# Nanobody variants against a HicB family antitoxin

The target was a type II toxin-antitoxin system HicB family antitoxin from unclassified Planctomycetaceae.

Target sequence: MTNLSAKNGSEEFKPLPQAAAESPVFSLNVHVCRTGEGVEAQAANLPGFSCCAADERTALQKLLAAVKNHVAGCLARGEVIEWIDPPKEPEDGMQHRVIPFHL

Starting nanobody, numbered sequentially along the chain: QVQLQESGGGLVQAGGSLRLSCAASGRTSSIDQMGWFRQAPGKEREFVAAIELIGGTTKYVDSVKGRFTISRDNSKNTVYLEMNSLKPEDTAVYYCGASDVRITGEIRPSYFQYWGQGTQVTVSS

Predicted starting complex, target first:
Amino acid sequence: MTNLSAKNGSEEFKPLPQAAAESPVFSLNVHVCRTGEGVEAQAANLPGFSCCAADERTALQKLLAAVKNHVAGCLARGEVIEWIDPPKEPEDGMQHRVIPFHL
Amino acid sequence: QVQLQESGGGLVQAGGSLRLSCAASGRTSSIDQMGWFRQAPGKEREFVAAIELIGGTTKYVDSVKGRFTISRDNSKNTVYLEMNSLKPEDTAVYYCGASDVRITGEIRPSYFQYWGQGTQVTVSS
């Protein structure tokens, strides 16, 4: 049973599934640091994405939304997603977050 | 939500100039980058120019460097594309796009979350 747009990985499940063609799950790795005016967030496993916001939650929400849009676009056009594996190491003063997501 | 409205398209002879405008409205405080893209018949939408709204860093596709200039008007959340020395191959629908994030590498349409309806630019030979 496949739902192209909605399935979450831990759906409540009965005996054993066949489920397979479910929504893929991705991980976004992010480095965050405080700046003079808020928080900067940079994707660590995807090149070229960064943003700033007044607080960490907002910065992460912005970054995740942009990454989801990009991943969805790449899949729709059959383009390669430039995942960096393993993720970049954080620079001094940066903290690391991992955000699993599906489309 | 963010709405984008393009204007300034039209018909122009080769060698001519046009200026496109894109006004952003709605929840614009989260936007970090705006840009222009274009789509010719039968082709995919391609990047033309972008500007970071903080700092003003600009990027251009190679085919328009030296001919097109992207700029912004901070007081109205408006970006412009000044197009000079236009060629027939510049003919396309031009779309304004906006992103909640800053894209520092190669810019692709999938990086942008908000889009205008497009404005036609036709360059006759």
């Amino acid at each position: 049973m496949t739902n192209l747009s909605a399935k979450n990985g831990s759906e409540e499940f009965k005996p054993l599934p066949q489920a397979a063609a479910e929504s893929p799950v991705f991980s976004l790795n992010v480095h965050v640091c405080r700046t003079g005016e808020g928080v900067e967030a940079q994707a660590a496993n995807l090149p070229g994405f960064s943003c700033c916001a007044a607080d960490e939650r907002t910065a992460l929400q912005k970054l995740l939304a942009a990454v989801k849009n990009h991943v969805a676009g790449c899949l729709a056009r059959g383009e390669v997603i430039e995942w960096i594996d393993p993720p970049k190491e954080p620079e001094d003063g940066m903290q690391h977050r991992v955000i699993p997501f599906h489309l | 939500q963010v709405q984008l409205q393009e204007s300034g398209g039209g018909l122009v002879q080769a060698g001519g100039s046009l200026r496109l405008s894109c006004a952003a409205s709605g929840r614009t405080s989260s936007i970090d980058q705006m840009g222009w893209f274009r789509q010719a018949p039968g082709k995919e939408r391609e990047f033309v120019a972008a500007i970071e709204l903080i700092g003003g860093t600009t990027k251009y596709v190679d085919s328009v460097k030296g001919r097109f200039t992207i700029s912004r008007d901070n007081s109205k959340n408006t970006v412009y594309l000044e197009m000079n020395s236009l060629k027939p191959e510049d003919t396309a629908v031009y779309y304004c796009g906006a992103s909640d994030v800053r894209i520092t590498g190669e810019i692709r349409p999938s990086y942008f979350q908000y889009w205008g309806q497009g404005t036609q630019v036709t360059v006759s030979s």

All structures and binding effects described here were computed rather than measured, and may be mistaken.

## D32N

The CDR1 edit D32N was strongly favored by the calculation. D32 had formed a salt bridge with target K62, whereas the neutral amide of N32 hydrogen-bonded to the backbone of target C52. Elsewhere, binder I54, V101 and R108 gained packing against target C52, K62 and R77, respectively. V101 left target F49 and L63, and binder E44 no longer lay near the like-charged target E79. The benefit may therefore have come from a resettling of the whole interface. This variant became the parent, the best design so far and the basis for further edits.

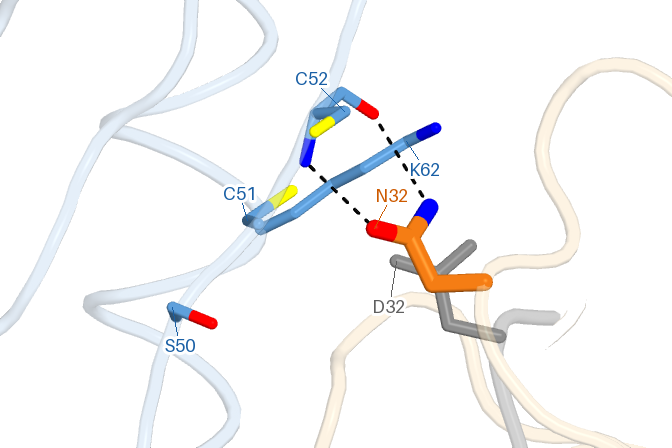
D32N beside target S50, C51, C52 and K62, with the old side chain in gray, the new one in orange and target residues in blue. Dashes in these pictures mark polar contacts in a single prediction; the discussion ignores those that don't recur across predictions.

## N32M

The calculation strongly disfavored N32M, which yielded no reliable model of the complex. Methionine is longer than asparagine and lacks the amide that had bonded to the target C52 backbone, so it probably suited this polar contact poorly.

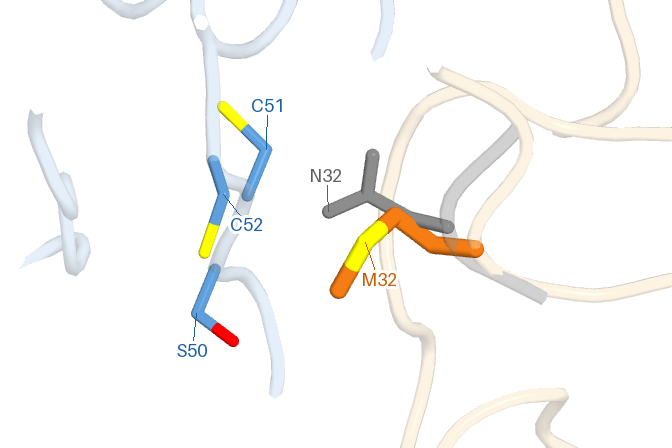
N32M with target S50, C51 and C52.

## G105N

G105N, in CDR3, was neither favored nor disfavored. Glycine had only grazed target G48, while asparagine packed against target P47 and G48 and hydrogen-bonded to the P47 backbone. Binder N32 also gained contact with target C51. These additions brought no clear predicted benefit, and the parent was retained.

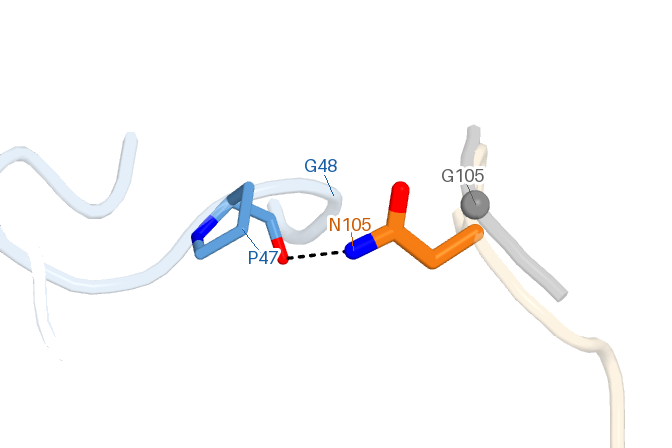
G105N with target P47 and G48.

## D100G

D100G was heavily disfavored, and the nanobody could not be placed with confidence. D100, in CDR3, had packed against target K62. Glycine removed that side chain and its negative charge, and may also have made the loop too flexible.

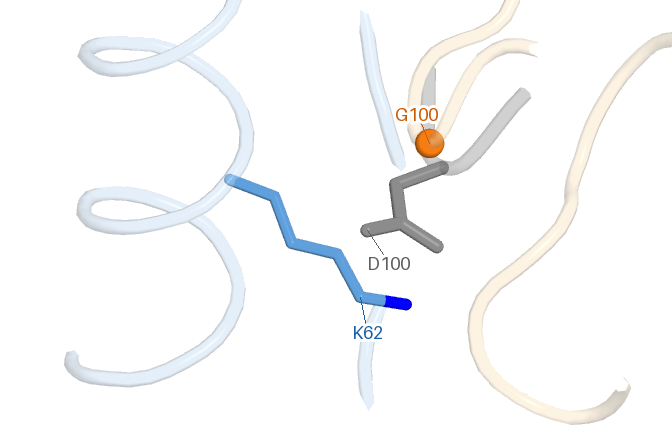
D100G with target K62.

## I103V/Y111F

The CDR3 pair I103V/Y111F was strongly disfavored, leaving the binding arrangement uncertain. In the parent, both residues packed on target F49, and Y111 also packed against and hydrogen-bonded to target H70. Valine offered less hydrophobic bulk and phenylalanine lacked the hydroxyl, but either change could have been responsible.

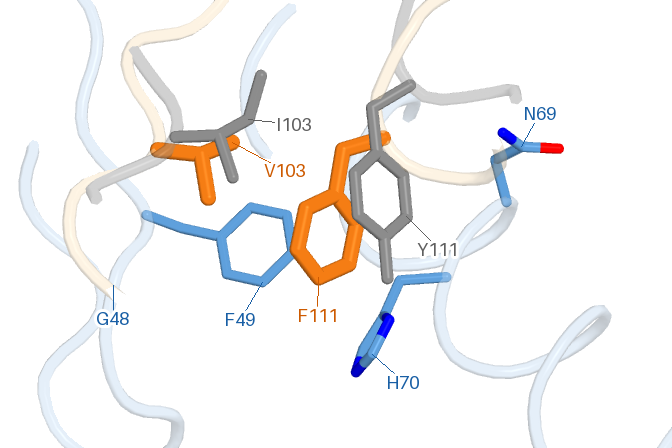
I103V/Y111F with target G48, F49, N69 and H70.

## I103L

Made alone, I103L was sharply disfavored and gave no dependable complex. Leucine matches isoleucine in size and hydrophobicity but branches farther from the backbone. Packing against target F49, or the local conformation of CDR3, thus appeared to depend on side-chain shape.

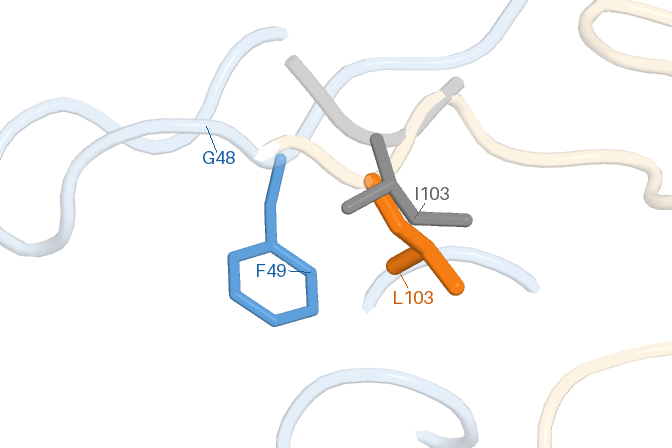
I103L with target G48 and F49.

## R102T/G105N

The calculation favored R102T/G105N, which became the parent. In CDR3, R102 had formed a salt bridge with target E40, along with packing and hydrogen bonds to target S50. T102 kept only the backbone-to-backbone bond with S50, while N105 again engaged target P47 and G48.

Because G105N alone had been neutral, R102T was the likelier source of the gain, by itself or in combination. The lost contacts did not explain the result, although a β-branched threonine may suit an extended backbone paired with a target strand.

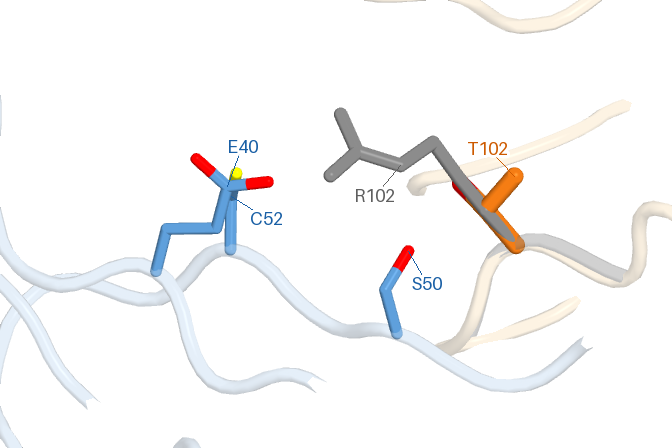
R102T with target E40, S50 and C52.

## D100Y/N105S

D100Y/N105S was strongly disfavored, with no credible placement on the target. In this parent, D100 both packed against target K62 and formed a salt bridge with it, which a bulky, neutral tyrosine could not reproduce. Serine may also have been too short to keep the contacts of N105 with target P47 and G48. The two effects were not separated.

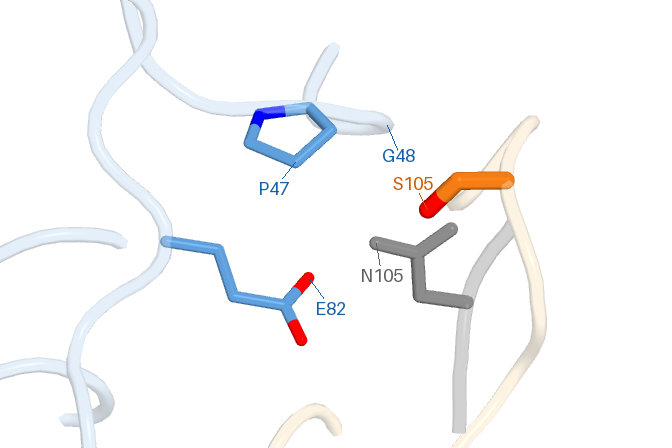
N105S with target P47, G48 and E82.

## R27K/T104K

The calculation was indifferent to R27K/T104K, and neither edit was kept. Position 27, in CDR1, had no persistent target contact with either residue. In CDR3, K104 preserved the backbone hydrogen bond to target G48 and packed against that residue, while binder N105 lost its own packing there. A bond between backbones plausibly left room for different side chains.

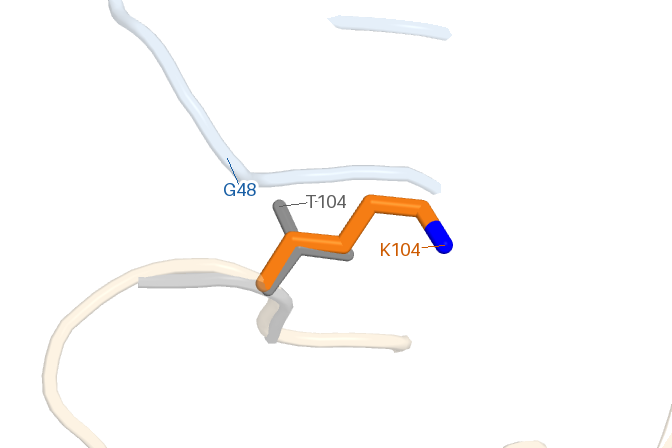
T104K with target G48.

## S30G/D100E

S30G/D100E was favored by the calculation and was carried forward as the parent. S30, in CDR1, had only brushed target K62, and G30 made no lasting contact. E100 preserved both the packing and the salt bridge with K62, and binder Y111 gained packing on target N69. The longer acid may have reached the lysine more comfortably, or glycine may have relaxed CDR1, but neither edit was tested alone.

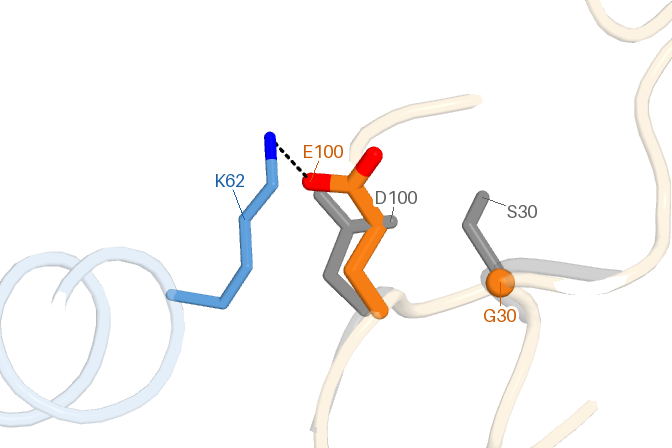
S30G/D100E with target K62.

## S110A/Y111I

The CDR3 edits S110A/Y111I were disfavored. Alanine lost the hydrogen bond from S110 to target N69. Isoleucine still packed on target F49 but gave up the tyrosine's packing on target N69 and H70 and its hydrogen bond to H70. Binder N105 also lost its bond to target P47. Together, the aliphatic replacements seemed a poor match for this polar face of the helix.

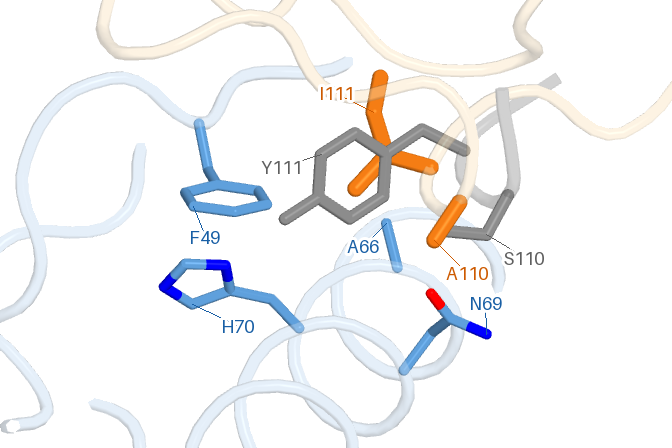
S110A/Y111I with target F49, A66, N69 and H70.

## E100L/I103F

E100L/I103F was strongly disfavored and produced no trustworthy arrangement of the two chains. Leucine removed the charge that paired with target K62, and phenylalanine put a larger ring where isoleucine had packed on target F49. Both positions had already proved sensitive, so either edit might have sufficed.

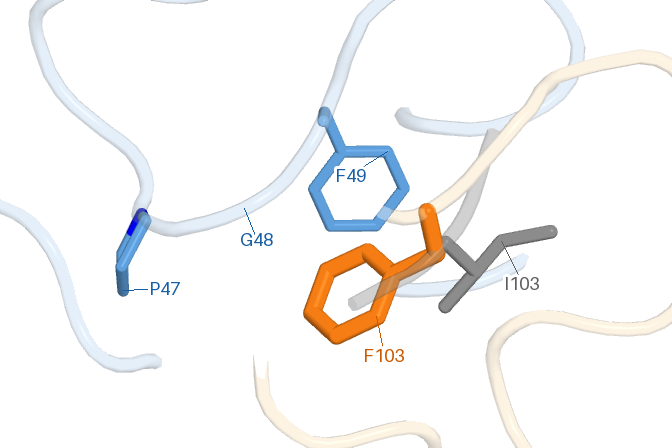
I103F with target P47, G48 and F49.

## N32D

The reversion N32D was heavily disfavored by the calculation. D32 kept the bond to the target C52 backbone, packed on target C51 and recovered its salt bridge with target K62. Binder G30 and V101 also gained contacts, with target K62 and L63 respectively. However, binder E100 lost its salt bridge to K62, I54 lost its packing on C52, and S110 lost its bond to target N69. The two acids may have competed for the same lysine, shifting the nanobody into a poorer fit.

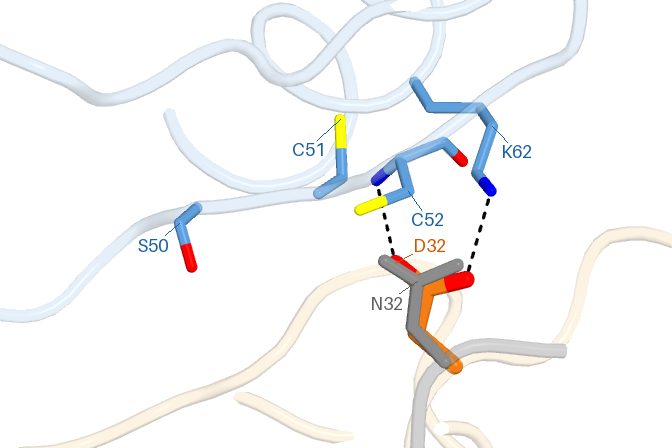
N32D with target S50, C51, C52 and K62.

## T104S/R108E

The calculation disfavored T104S/R108E. S104 maintained the backbone bond to target G48. R108, also in CDR3, had formed a salt bridge with target E79 and packed on target R77 despite their like charges. E108 lost the bridge and made only marginal contact with R77, while binder Y111 lost its packing on target N69. The charge reversal was the more plausible cause, although it was not isolated.

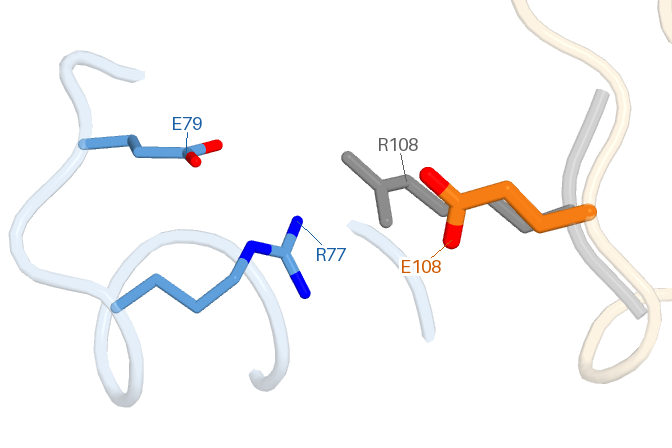
R108E with target R77 and E79.

## N32F

N32F was strongly disfavored, and the modelled complex was unreliable. The phenyl ring could not replace the amide's hydrogen bond to the target C52 backbone and was probably too bulky for the site.

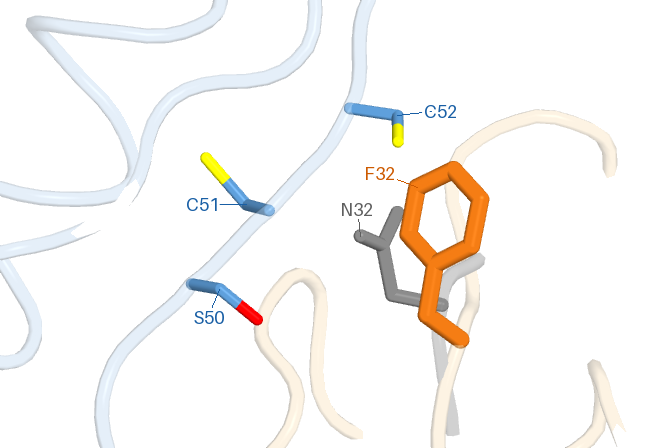
N32F with target S50, C51 and C52.

## N32Q/N105S

N32Q/N105S was also strongly disfavored, with no well-defined binding mode. Glutamine kept the amide but added a methylene, possibly misplacing it relative to target C52. Serine again shortened the side chain facing target P47 and G48. Since N105S was never tested alone, neither edit could be singled out.

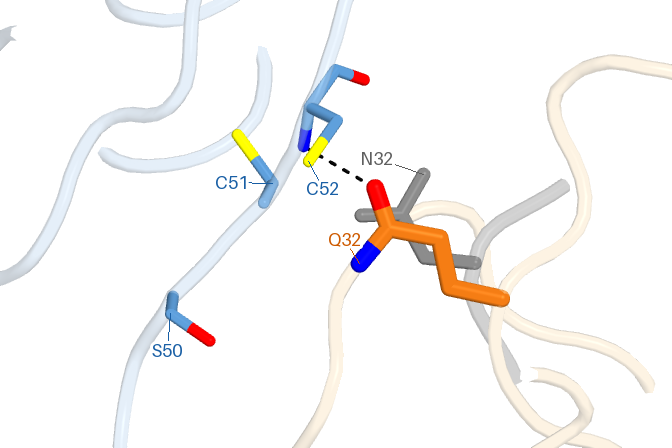
N32Q with target S50, C51 and C52.

## Final design and target preferences

The best design carried S30G/D32N/D100E/R102T/G105N. It was strongly favored over the starting nanobody, and its interface was predicted with confidence.

Final sequence: QVQLQESGGGLVQAGGSLRLSCAASGRTSGINQMGWFRQAPGKEREFVAAIELIGGTTKYVDSVKGRFTISRDNSKNTVYLEMNSLKPEDTAVYYCGASEVTITNEIRPSYFQYWGQGTQVTVSS

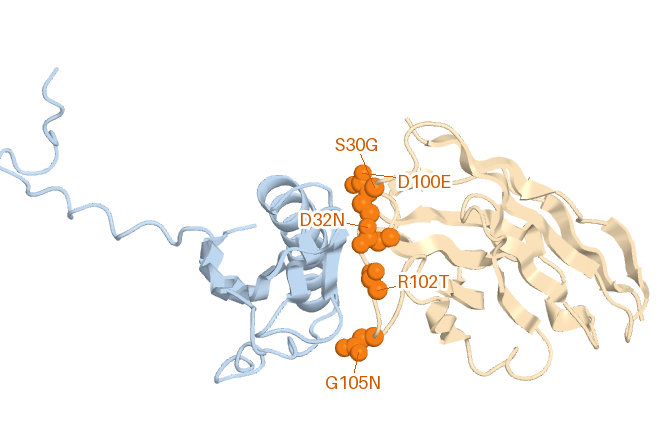
The final complex, with the target in pale blue, the binder in pale orange and side chains that differ from the start as orange spheres.

The predictions favored an interface carried mainly by CDR3, with binder T102 and T104 bonded through their backbones to target S50 and G48. Between them, I103 packed on target F49, and no replacement tried there was tolerated. An acid at binder position 100 suited target K62, beside the hydrophobic V101 on target C51, K62 and A66. Outside CDR3, the short, neutral amide of N32 suited the target C52 backbone, with binder I54 packed on the same residue.

On evidence from paired edits, the calculation also preferred the hydroxyl-bearing S110 and aromatic Y111 against target N69 and H70, and the positive R108 near target E79. The changes to avoid were an acid or a larger residue at binder position 32, loss of the acid at 100, altered shape at 103 and, less certainly, serine at 105.